# Reading a Minibinder Interface with Glutathione S-Transferase

The target was a glutathione S-transferase from Pseudomonadota: MAIWRYLEEHFPEKALLGRDAKEIALVAMWERRMDLNGFTPAMEAARNRAPGLVGRALPGPHAYDQIPALADRSLKRIDNFYDDLEEHLQASPFVVGDTFTVADITAFATVDFATAIGKPLPATHTAIRRWYDVVASRPSSLA

The starting design was a 64-residue minibinder: MSLFERLKAFLEERFGLPSSFFPDFRLIRLAFSYMAEGYDPDEDEELPEDFLELVQEWFFVEYG

Predicted structure:
């Protein structure tokens, strides 16, 4: 993510991208997993069914027709994302161990976005709820 | 106007959609807020303008 590389250059002491080579790799791997399995399916579901986005089913300069069946599959991918994240957070305080990182930011934004498109966090997913409330208590999360 | 109010206005003007249609906008705002926690604009007056320009270019590339 180019935006995060810029911010890391200006604010390296925050270490939200990791502190050493191993941690940096783990943060990048988990952030991509949150993006690929959570944020991307939520975006796909929204763009393939929103009436205001006819002909704009994908970001970018090219037009694409909406595919309603793809939106249906993406909603199921969001359910699977919640189940996978729930299992992971039963053993991990944050997405990458004990440290808040950009992987948590992507996951947190995903839960909010999925909620807005009709897939709120299930009441049974108490590990995600606990984690979400911890992240949401940070002043910067009100942005 | 604050940096993120200027960015919201850019998205609405350029793409004809409210910023809520761009979940990327929330990601970018969260990333800046967390990484720039304690940022003093008096110490680097160019950073808000540089960041705005970078994000505008990113949205041009991503959304045309």
């Amino acid at each position: 993510m180019a935006i995060w590389r810029y911010l890391e250059e200006h604010f390296p002491e925050k270490a939200l991208l990791g502190r050493d080579a191993k941690e940096i790799a783990l943060v990048a791997m988990w952030e991509r997993r949150m993006d690929l399995n959570g944020f991307t399916p939520a975006m796909e579901a929204a763009r393939n069914r929103a009436p205001g986005l006819v002909g704009r089913a994908l970001p970018g300069p090219h037009a694409y027709d909406q595919i309603p069946a793809l939106a249906d599959r993406s909603l199921k991918r969001i359910d699977n994302f919640y189940d996978d994240l729930e299992e992971h957070l039963q053993a991990s305080p944050f997405v990458v161990g004990d440290t808040f990182t950009v992987a948590d930011i992507t996951a947190f934004a995903t839960v909010d976005f999925a909620t807005a498109i009709g897939k709120p966090l299930p009441a049974t997913h108490t590990a995600i709820r606990r984690w979400y409330d911890v992240v949401a208590s940070r002043p910067s999360s009100l942005a | 106007m604050s940096l993120f109010e200027r960015l919201k206005a850019f998205l609405e003007e350029r793409f004809g959609l409210p910023s809520s249609f761009f979940p990327d906008f929330r990601l970018i705002r969260l990333a800046f807020s967390y990484m720039a926690e304690g940022y003093d604009p008096d110490e680097d007056e160019e950073l808000p303008e540089d960041f705005l320009e970078l994000v505008q270019e990113w949205f041009f590339v991503e959304y045309g």

In the starting model, binder helix 2 lay across a largely hydrophobic site that included target Trp4, Leu7, Phe11, Phe39, Phe100 and Ile105, along with the polar Asp112, Arg138, Ser140 and Ser141. Binder helix 3 covered target Ile3 and Tyr6 and reached the loop at Pro59 and Gly60.

All structures and outcomes here were computed, and binding was never measured. Each trial mutated the running best and was compared with it, and mutations were carried forward only where stated.

## 1. A36V and E62D

A36V in helix 2 and E62D in helix 3 gave a poorer predicted binder. Binder Ala36 had rested against target Phe11, and binder Glu62 had shared a backbone hydrogen bond with target Gly60. The variant could not be placed reliably, and neither mutation could be blamed alone.

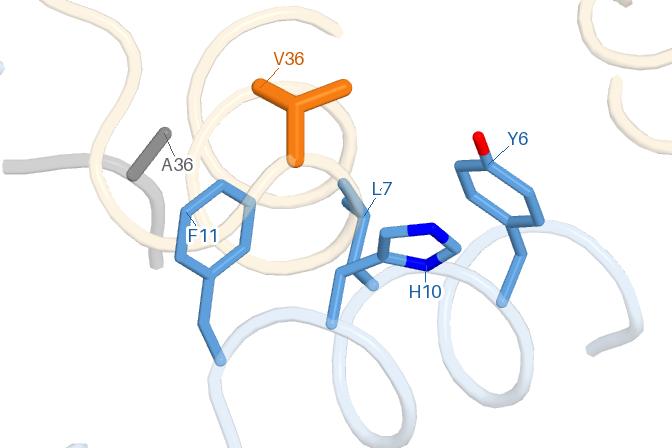
A36V overlaid on the earlier pose, with the old side chain gray, the new one orange, and target Tyr6, Leu7, His10 and Phe11 blue. These views use one predicted model apiece and draw its polar contacts as dashes; the text follows the consensus of the predictions, so the two can differ.

## 2. F51Y

F51Y, in helix 3, was expected to reduce affinity. The binder's phenylalanine had sat among target Ile3, Tyr6 and Leu7. With tyrosine, the binding mode became uncertain, possibly because a hydroxyl is costly to bury against a mostly nonpolar patch.

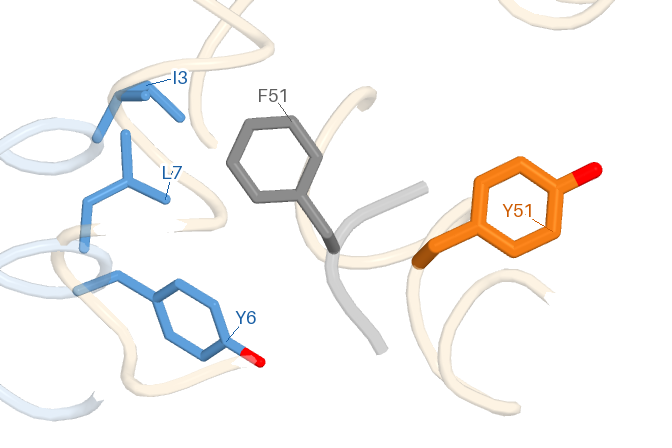
F51Y overlaid on the earlier pose beside target Ile3, Tyr6 and Leu7.

## 3. R29A

The helix 2 mutation R29A was inferior by the score. Binder Arg29 had leaned on Ala143, the target's last residue, and the alanine variant had no dependable placement. Losing either reach or positive charge near the chain end may have mattered.

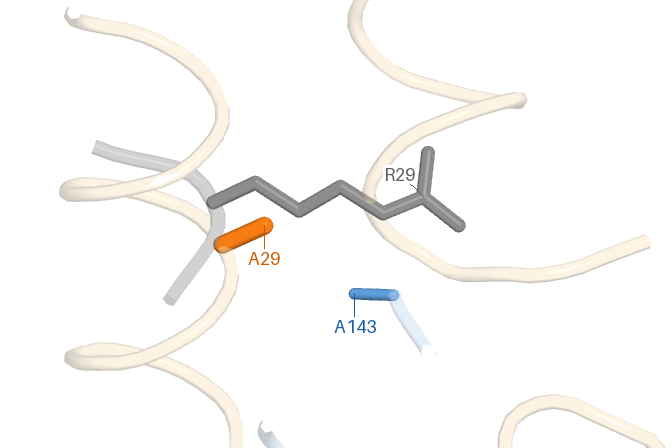
R29A beside target Ala143.

## 4. M35Y

M35Y, in helix 2, produced a far better predicted binder and was carried forward. Methionine had touched target Leu7, Glu8, Phe11 and Leu16. Tyrosine kept those partners, reached target Lys14 and formed a hydrogen bond with Glu8. A broad, rigid ring probably filled this pocket more fully than a flexible chain. Elsewhere, binder Phe21 and Asp50 gained contacts, while Leu27 and Phe32 gave some up.

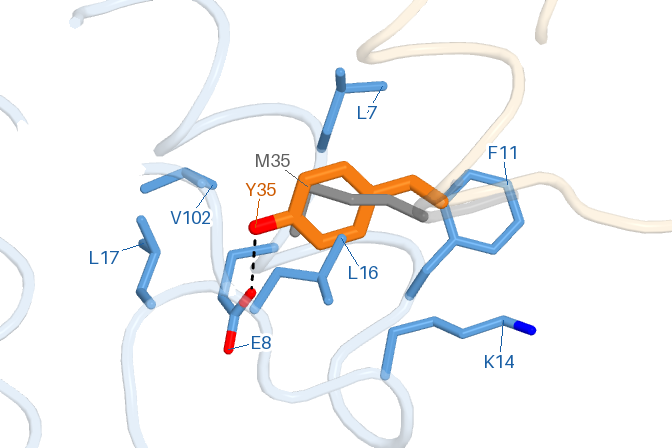
M35Y among target Leu7, Glu8, Phe11, Lys14 and Leu16.

## 5. S33R

With S33R in helix 2, the design was a far poorer predicted binder. Binder Ser33 had fitted against target Ser140 and hydrogen-bonded to it through the binder backbone. Such a close approach may leave no room for arginine, although no trustworthy complex emerged to confirm this.

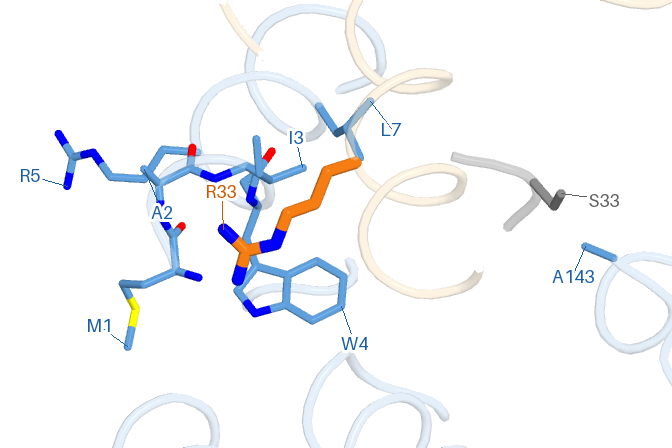
S33R overlaid on the earlier pose, with target Met1 through Leu7 and Ala143.

## 6. Y34F and E62N

Y34F in helix 2 and E62N in helix 3 were together expected to enhance affinity, and both entered the running best. Binder Phe34 lost tyrosine's hydrogen bond to target Ser141 but stayed nestled among Phe100, Ile105, Arg138, Ser140 and Ser141. Binder Asn62 preserved the backbone bond to target Gly60. Among other gains, binder Glu37 formed a salt bridge with target Arg138. The benefit could not be assigned to either mutation.

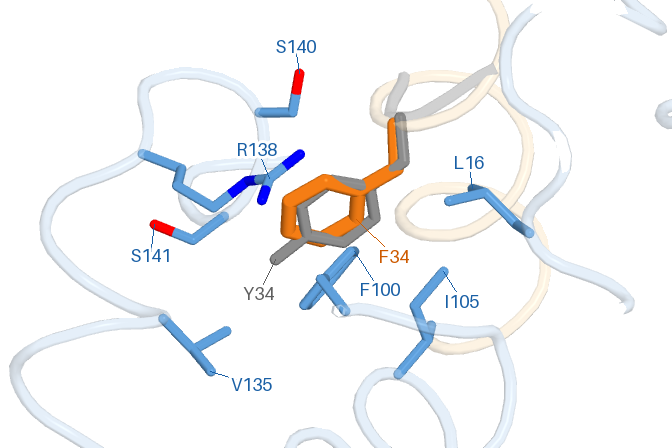
Y34F among target Phe100, Ile105, Arg138, Ser140 and Ser141.

## 7. A31F and L54V

A31F in helix 2 and L54V in helix 3 left predicted affinity about the same, and were not kept. Binder Phe31 extended beyond alanine's partner, target Trp4, to Val102 and Ile105. The shorter binder Val54 retained target Tyr6 but lost Ile3. A gain may have offset a loss, or both changes may have mattered little.

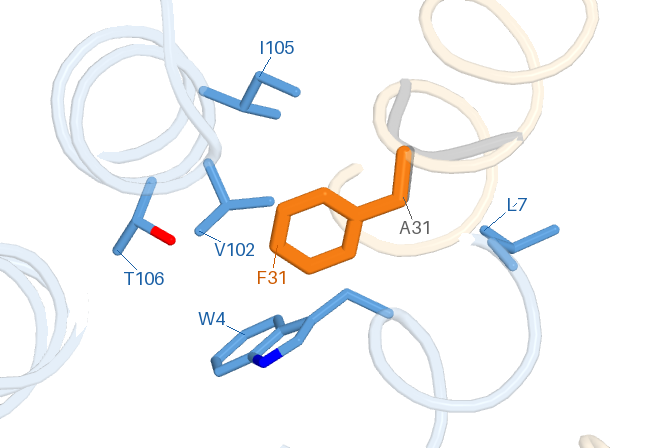
A31F near target Trp4, Val102 and Ile105.

## 8. F32V

F32V, in helix 2, was far inferior by the score. Phenylalanine had only grazed target Leu7, whereas valine packed against it, so the local contact did not explain the result. Binder Arg26 and Glu37 lost hydrogen bonds to the target, however, suggesting that the ring helped position the binder's other contacts.

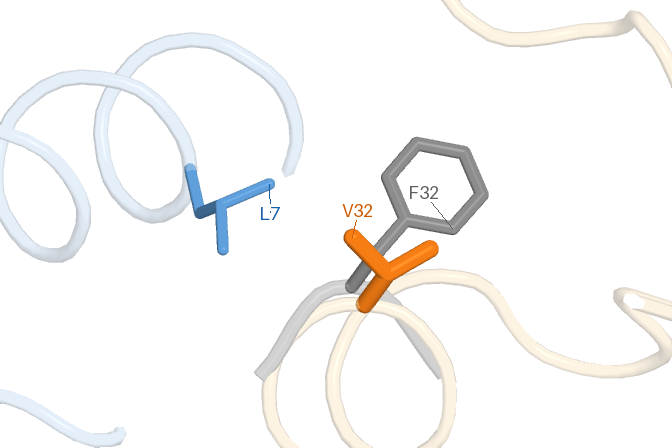
F32V beside target Leu7.

## 9. F34Q and L54D

Combining F34Q in helix 2 with L54D in helix 3 was expected to reduce affinity greatly. Binder Phe34 had occupied the pocket at target Phe100 and Ile105, and binder Leu54 had covered target Ile3 and Tyr6. No reliable arrangement was found for the variant. Both mutations put polar groups at hydrophobic contacts, so either could have been responsible.

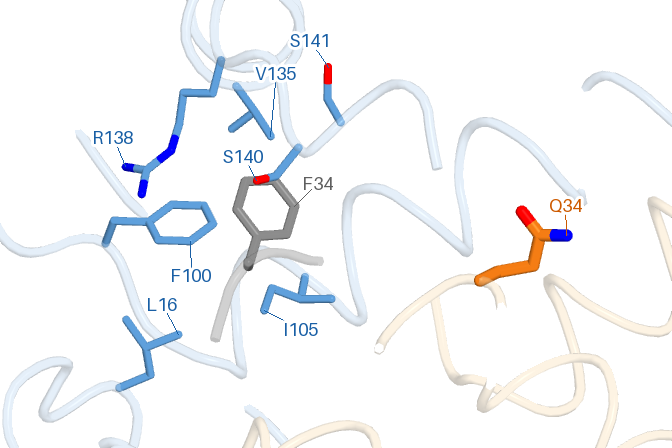
F34Q overlaid on the earlier pose near target Phe100, Ile105 and Arg138.

## 10. F51W

F51W made a poorer predicted binder. Tryptophan met the same target residues as phenylalanine, Ile3, Tyr6 and Leu7, but binder Asp50 lost its packing with target Tyr6, as did binder Leu30 with target Phe108. Since tyrosine had also fared worse, this helix 3 position seemed to have little room for anything larger than phenylalanine.

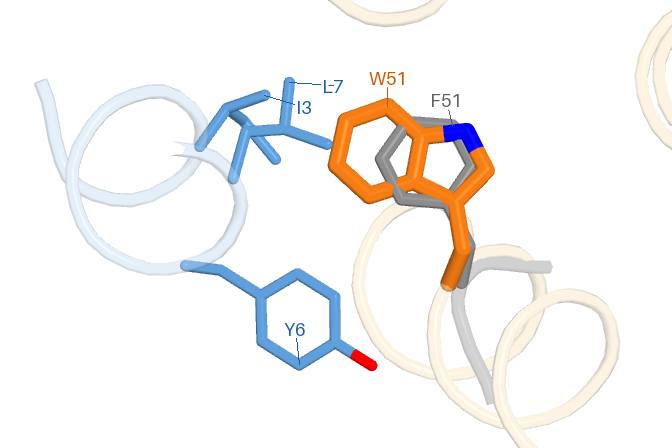
F51W against target Ile3, Tyr6 and Leu7.

## 11. L17K and L30F

The loop mutation L17K, paired with L30F in helix 2, was far inferior by the score. Binder Leu17 had lain against target Leu53 and Arg56, while lysine merely brushed Gly52. At binder position 30, phenylalanine kept target Phe108 and Ala109 but traded Ser141 and Ala143 for Asp112. Binder Arg26 and Arg29 also lost contacts with target Ala143. Lost loop packing and crowding near the target's chain end were both plausible causes.

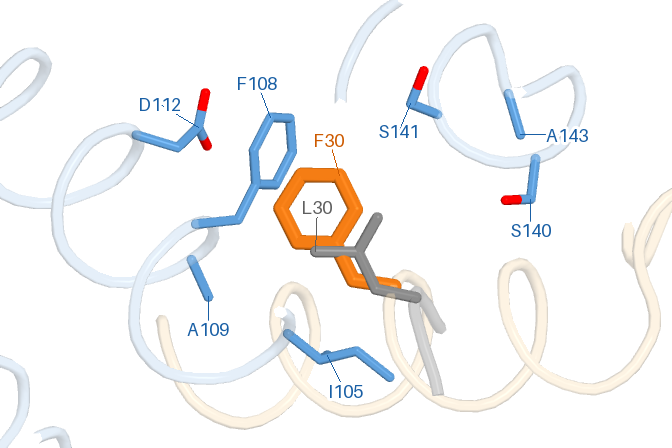
L30F near target Phe108, Ala109, Asp112, Ser141 and Ala143.

## 12. F32M

A large drop in affinity was predicted for F32M. Both side chains made only glancing contact with target Leu7, yet binder Arg26 lost its hydrogen bonds to target Ser141 and Ala143, and binder Glu37 lost its bond to target Lys14. As with valine, the effect appeared indirect, and hydrophobicity alone seemed unable to replace the ring.

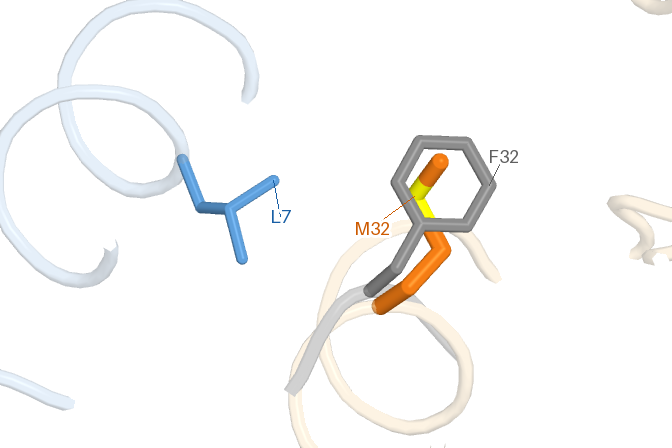
F32M beside target Leu7.

## 13. A36Q

A36Q, at the end of helix 2, yielded a far poorer predicted binder. Alanine's methyl group had sat against target Phe11, and the glutamine variant could not be positioned with confidence. The space probably suits a small residue, a reading also consistent with the earlier pair containing A36V.

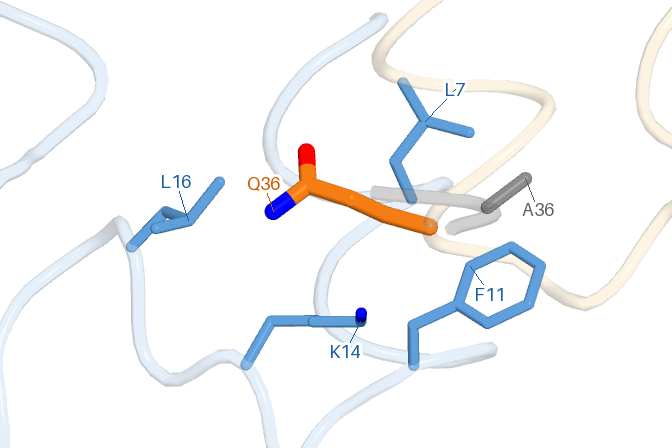
A36Q overlaid on the earlier pose near target Leu7, Phe11, Lys14 and Leu16.

## 14. A31Q

A31Q, in helix 2, was superior by the score and joined the running best. Glutamine touched target Trp4, as alanine had. That tryptophan now contacted binder Tyr35 in place of binder Leu27, so the longer side chain may have adjusted the packing around it. The improvement came even though binder Asn62 lost its backbone bond to target Gly60.

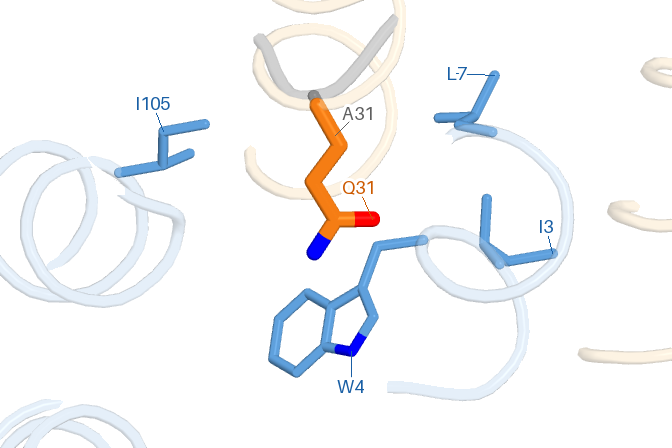
A31Q near target Ile3, Trp4, Leu7 and Ile105.

## 15. F34N

F34N was expected to reduce affinity sharply. Asparagine still touched target Phe100, Ile105 and Ser140 and made hydrogen bonds to Arg138 and Ser140, but lacked the ring's packing against Arg138 and Ser141. Binder Ser33, Tyr35 and Glu37 also lost contacts. New polar bonds apparently could not compensate for a less completely filled pocket.

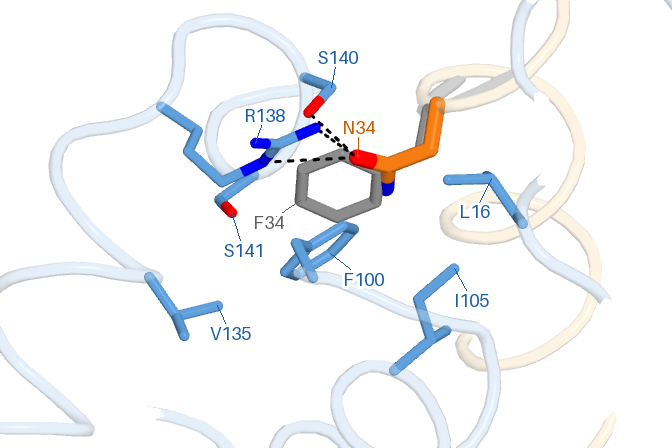
F34N among target Phe100, Ile105, Arg138, Ser140 and Ser141.

## 16. F15L and N62Y

F15L in helix 1 and N62Y in helix 3 resulted in a poorer predicted binder. The backbone of binder Phe15 had hydrogen-bonded to target Arg56, whereas leucine made no lasting contact. Binder Tyr62, like asparagine, only skimmed target Pro59 and Gly60. The lost bond offered one explanation, but the mutations were not tested separately.

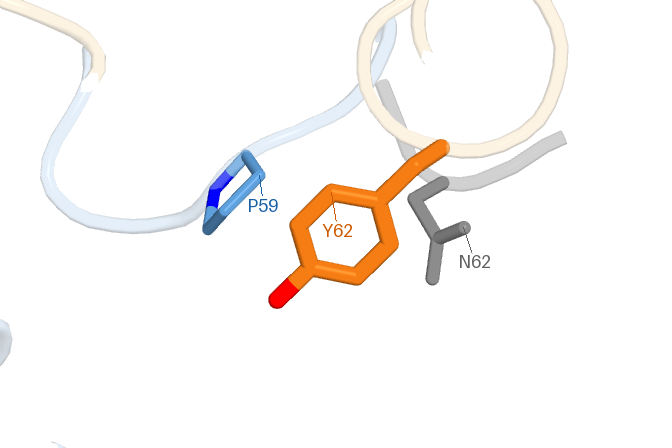
N62Y beside target Pro59.

## 17. F10Y and Q31A

Together, F10Y in helix 1 and Q31A in helix 2 were inferior by the score. Neither residue at binder position 10 engaged the target steadily. Binder Ala31 still touched target Trp4, but that ring switched from binder Tyr35 back to Leu27. This reversed the shift in trial 14, making Q31A the likelier cause, though F10Y could have contributed.

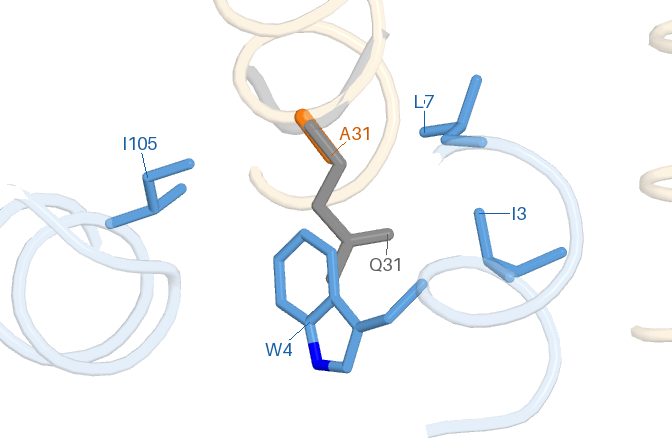
Q31A near target Ile3, Trp4, Leu7 and Ile105.

## 18. Y35F

Y35F gave a comparable predicted binder, and the running best retained tyrosine. Phenylalanine lost the hydrogen bonds to target Glu8 and Lys14, kept most of the packing and added target Leu17. The earlier gain from M35Y therefore probably owed more to the aromatic ring than to its hydroxyl.

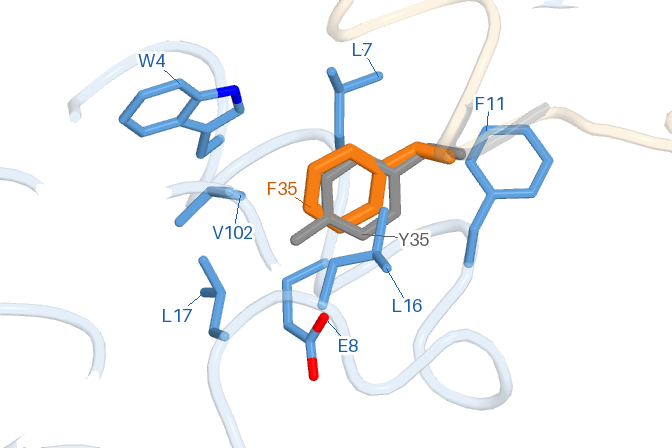
Y35F among target Trp4, Leu7, Glu8, Phe11, Leu16 and Leu17.

## 19. R26K

R26K, in helix 2, was far inferior by the score. Binder Arg26 had formed a salt bridge with target Asp112 and hydrogen bonds to the backbone of Ser141 and Ala143. Lysine scarcely reached Asp112 or Ala143, and a new bond from binder Ser33 to target Ser140 did not compensate. Arginine's longer reach and branched guanidinium group probably bridged partners that a single amine could not.

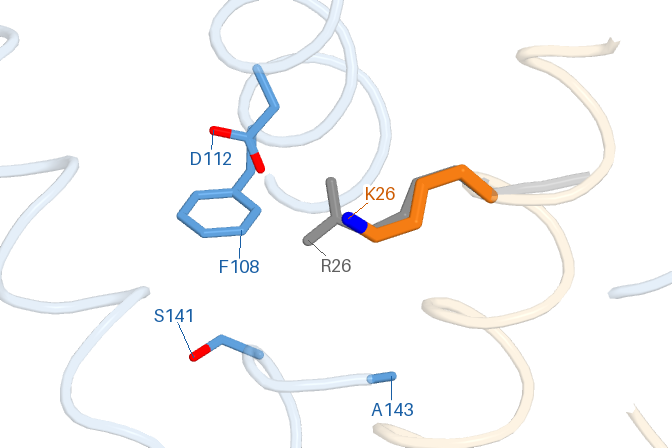
R26K near target Phe108, Asp112, Ser141 and Ala143.

## What the target wants from a binder

The overall best design came from trial 14 and carried A31Q, Y34F, M35Y and E62N. It was a far better predicted binder than the starting design, with a confidently modelled interface.

Its sequence was: MSLFERLKAFLEERFGLPSSFFPDFRLIRLQFSFYAEGYDPDEDEELPEDFLELVQEWFFVNYG

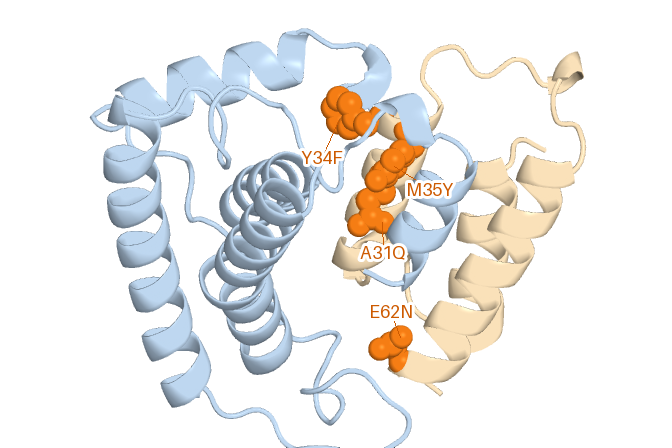
The final complex, with the target pale blue, the binder pale orange and the side chains changed from the start as orange spheres.

The predictions favored an interface built on binder helix 2, with two adjacent aromatic rings. Phenylalanine suited position 34, against target Phe100 and Ile105, while tyrosine or phenylalanine suited position 35, against target Leu7, Phe11 and Leu16. Binder Arg26 supplied the polar anchor between target Asp112 and the chain end. Glutamine was preferred to alanine at binder position 31, and arginine to alanine at 29.

Around this core, the models favored keeping binder Ser33 and Ala36 small, retaining Phe32 as a probable structural support, and presenting Phe51 to the target's first helix. They disfavored larger residues at binder positions 33, 36 and 51, polar amides at 34, nonaromatic replacements at 32, and lysine at 26, where matching the charge alone was not enough.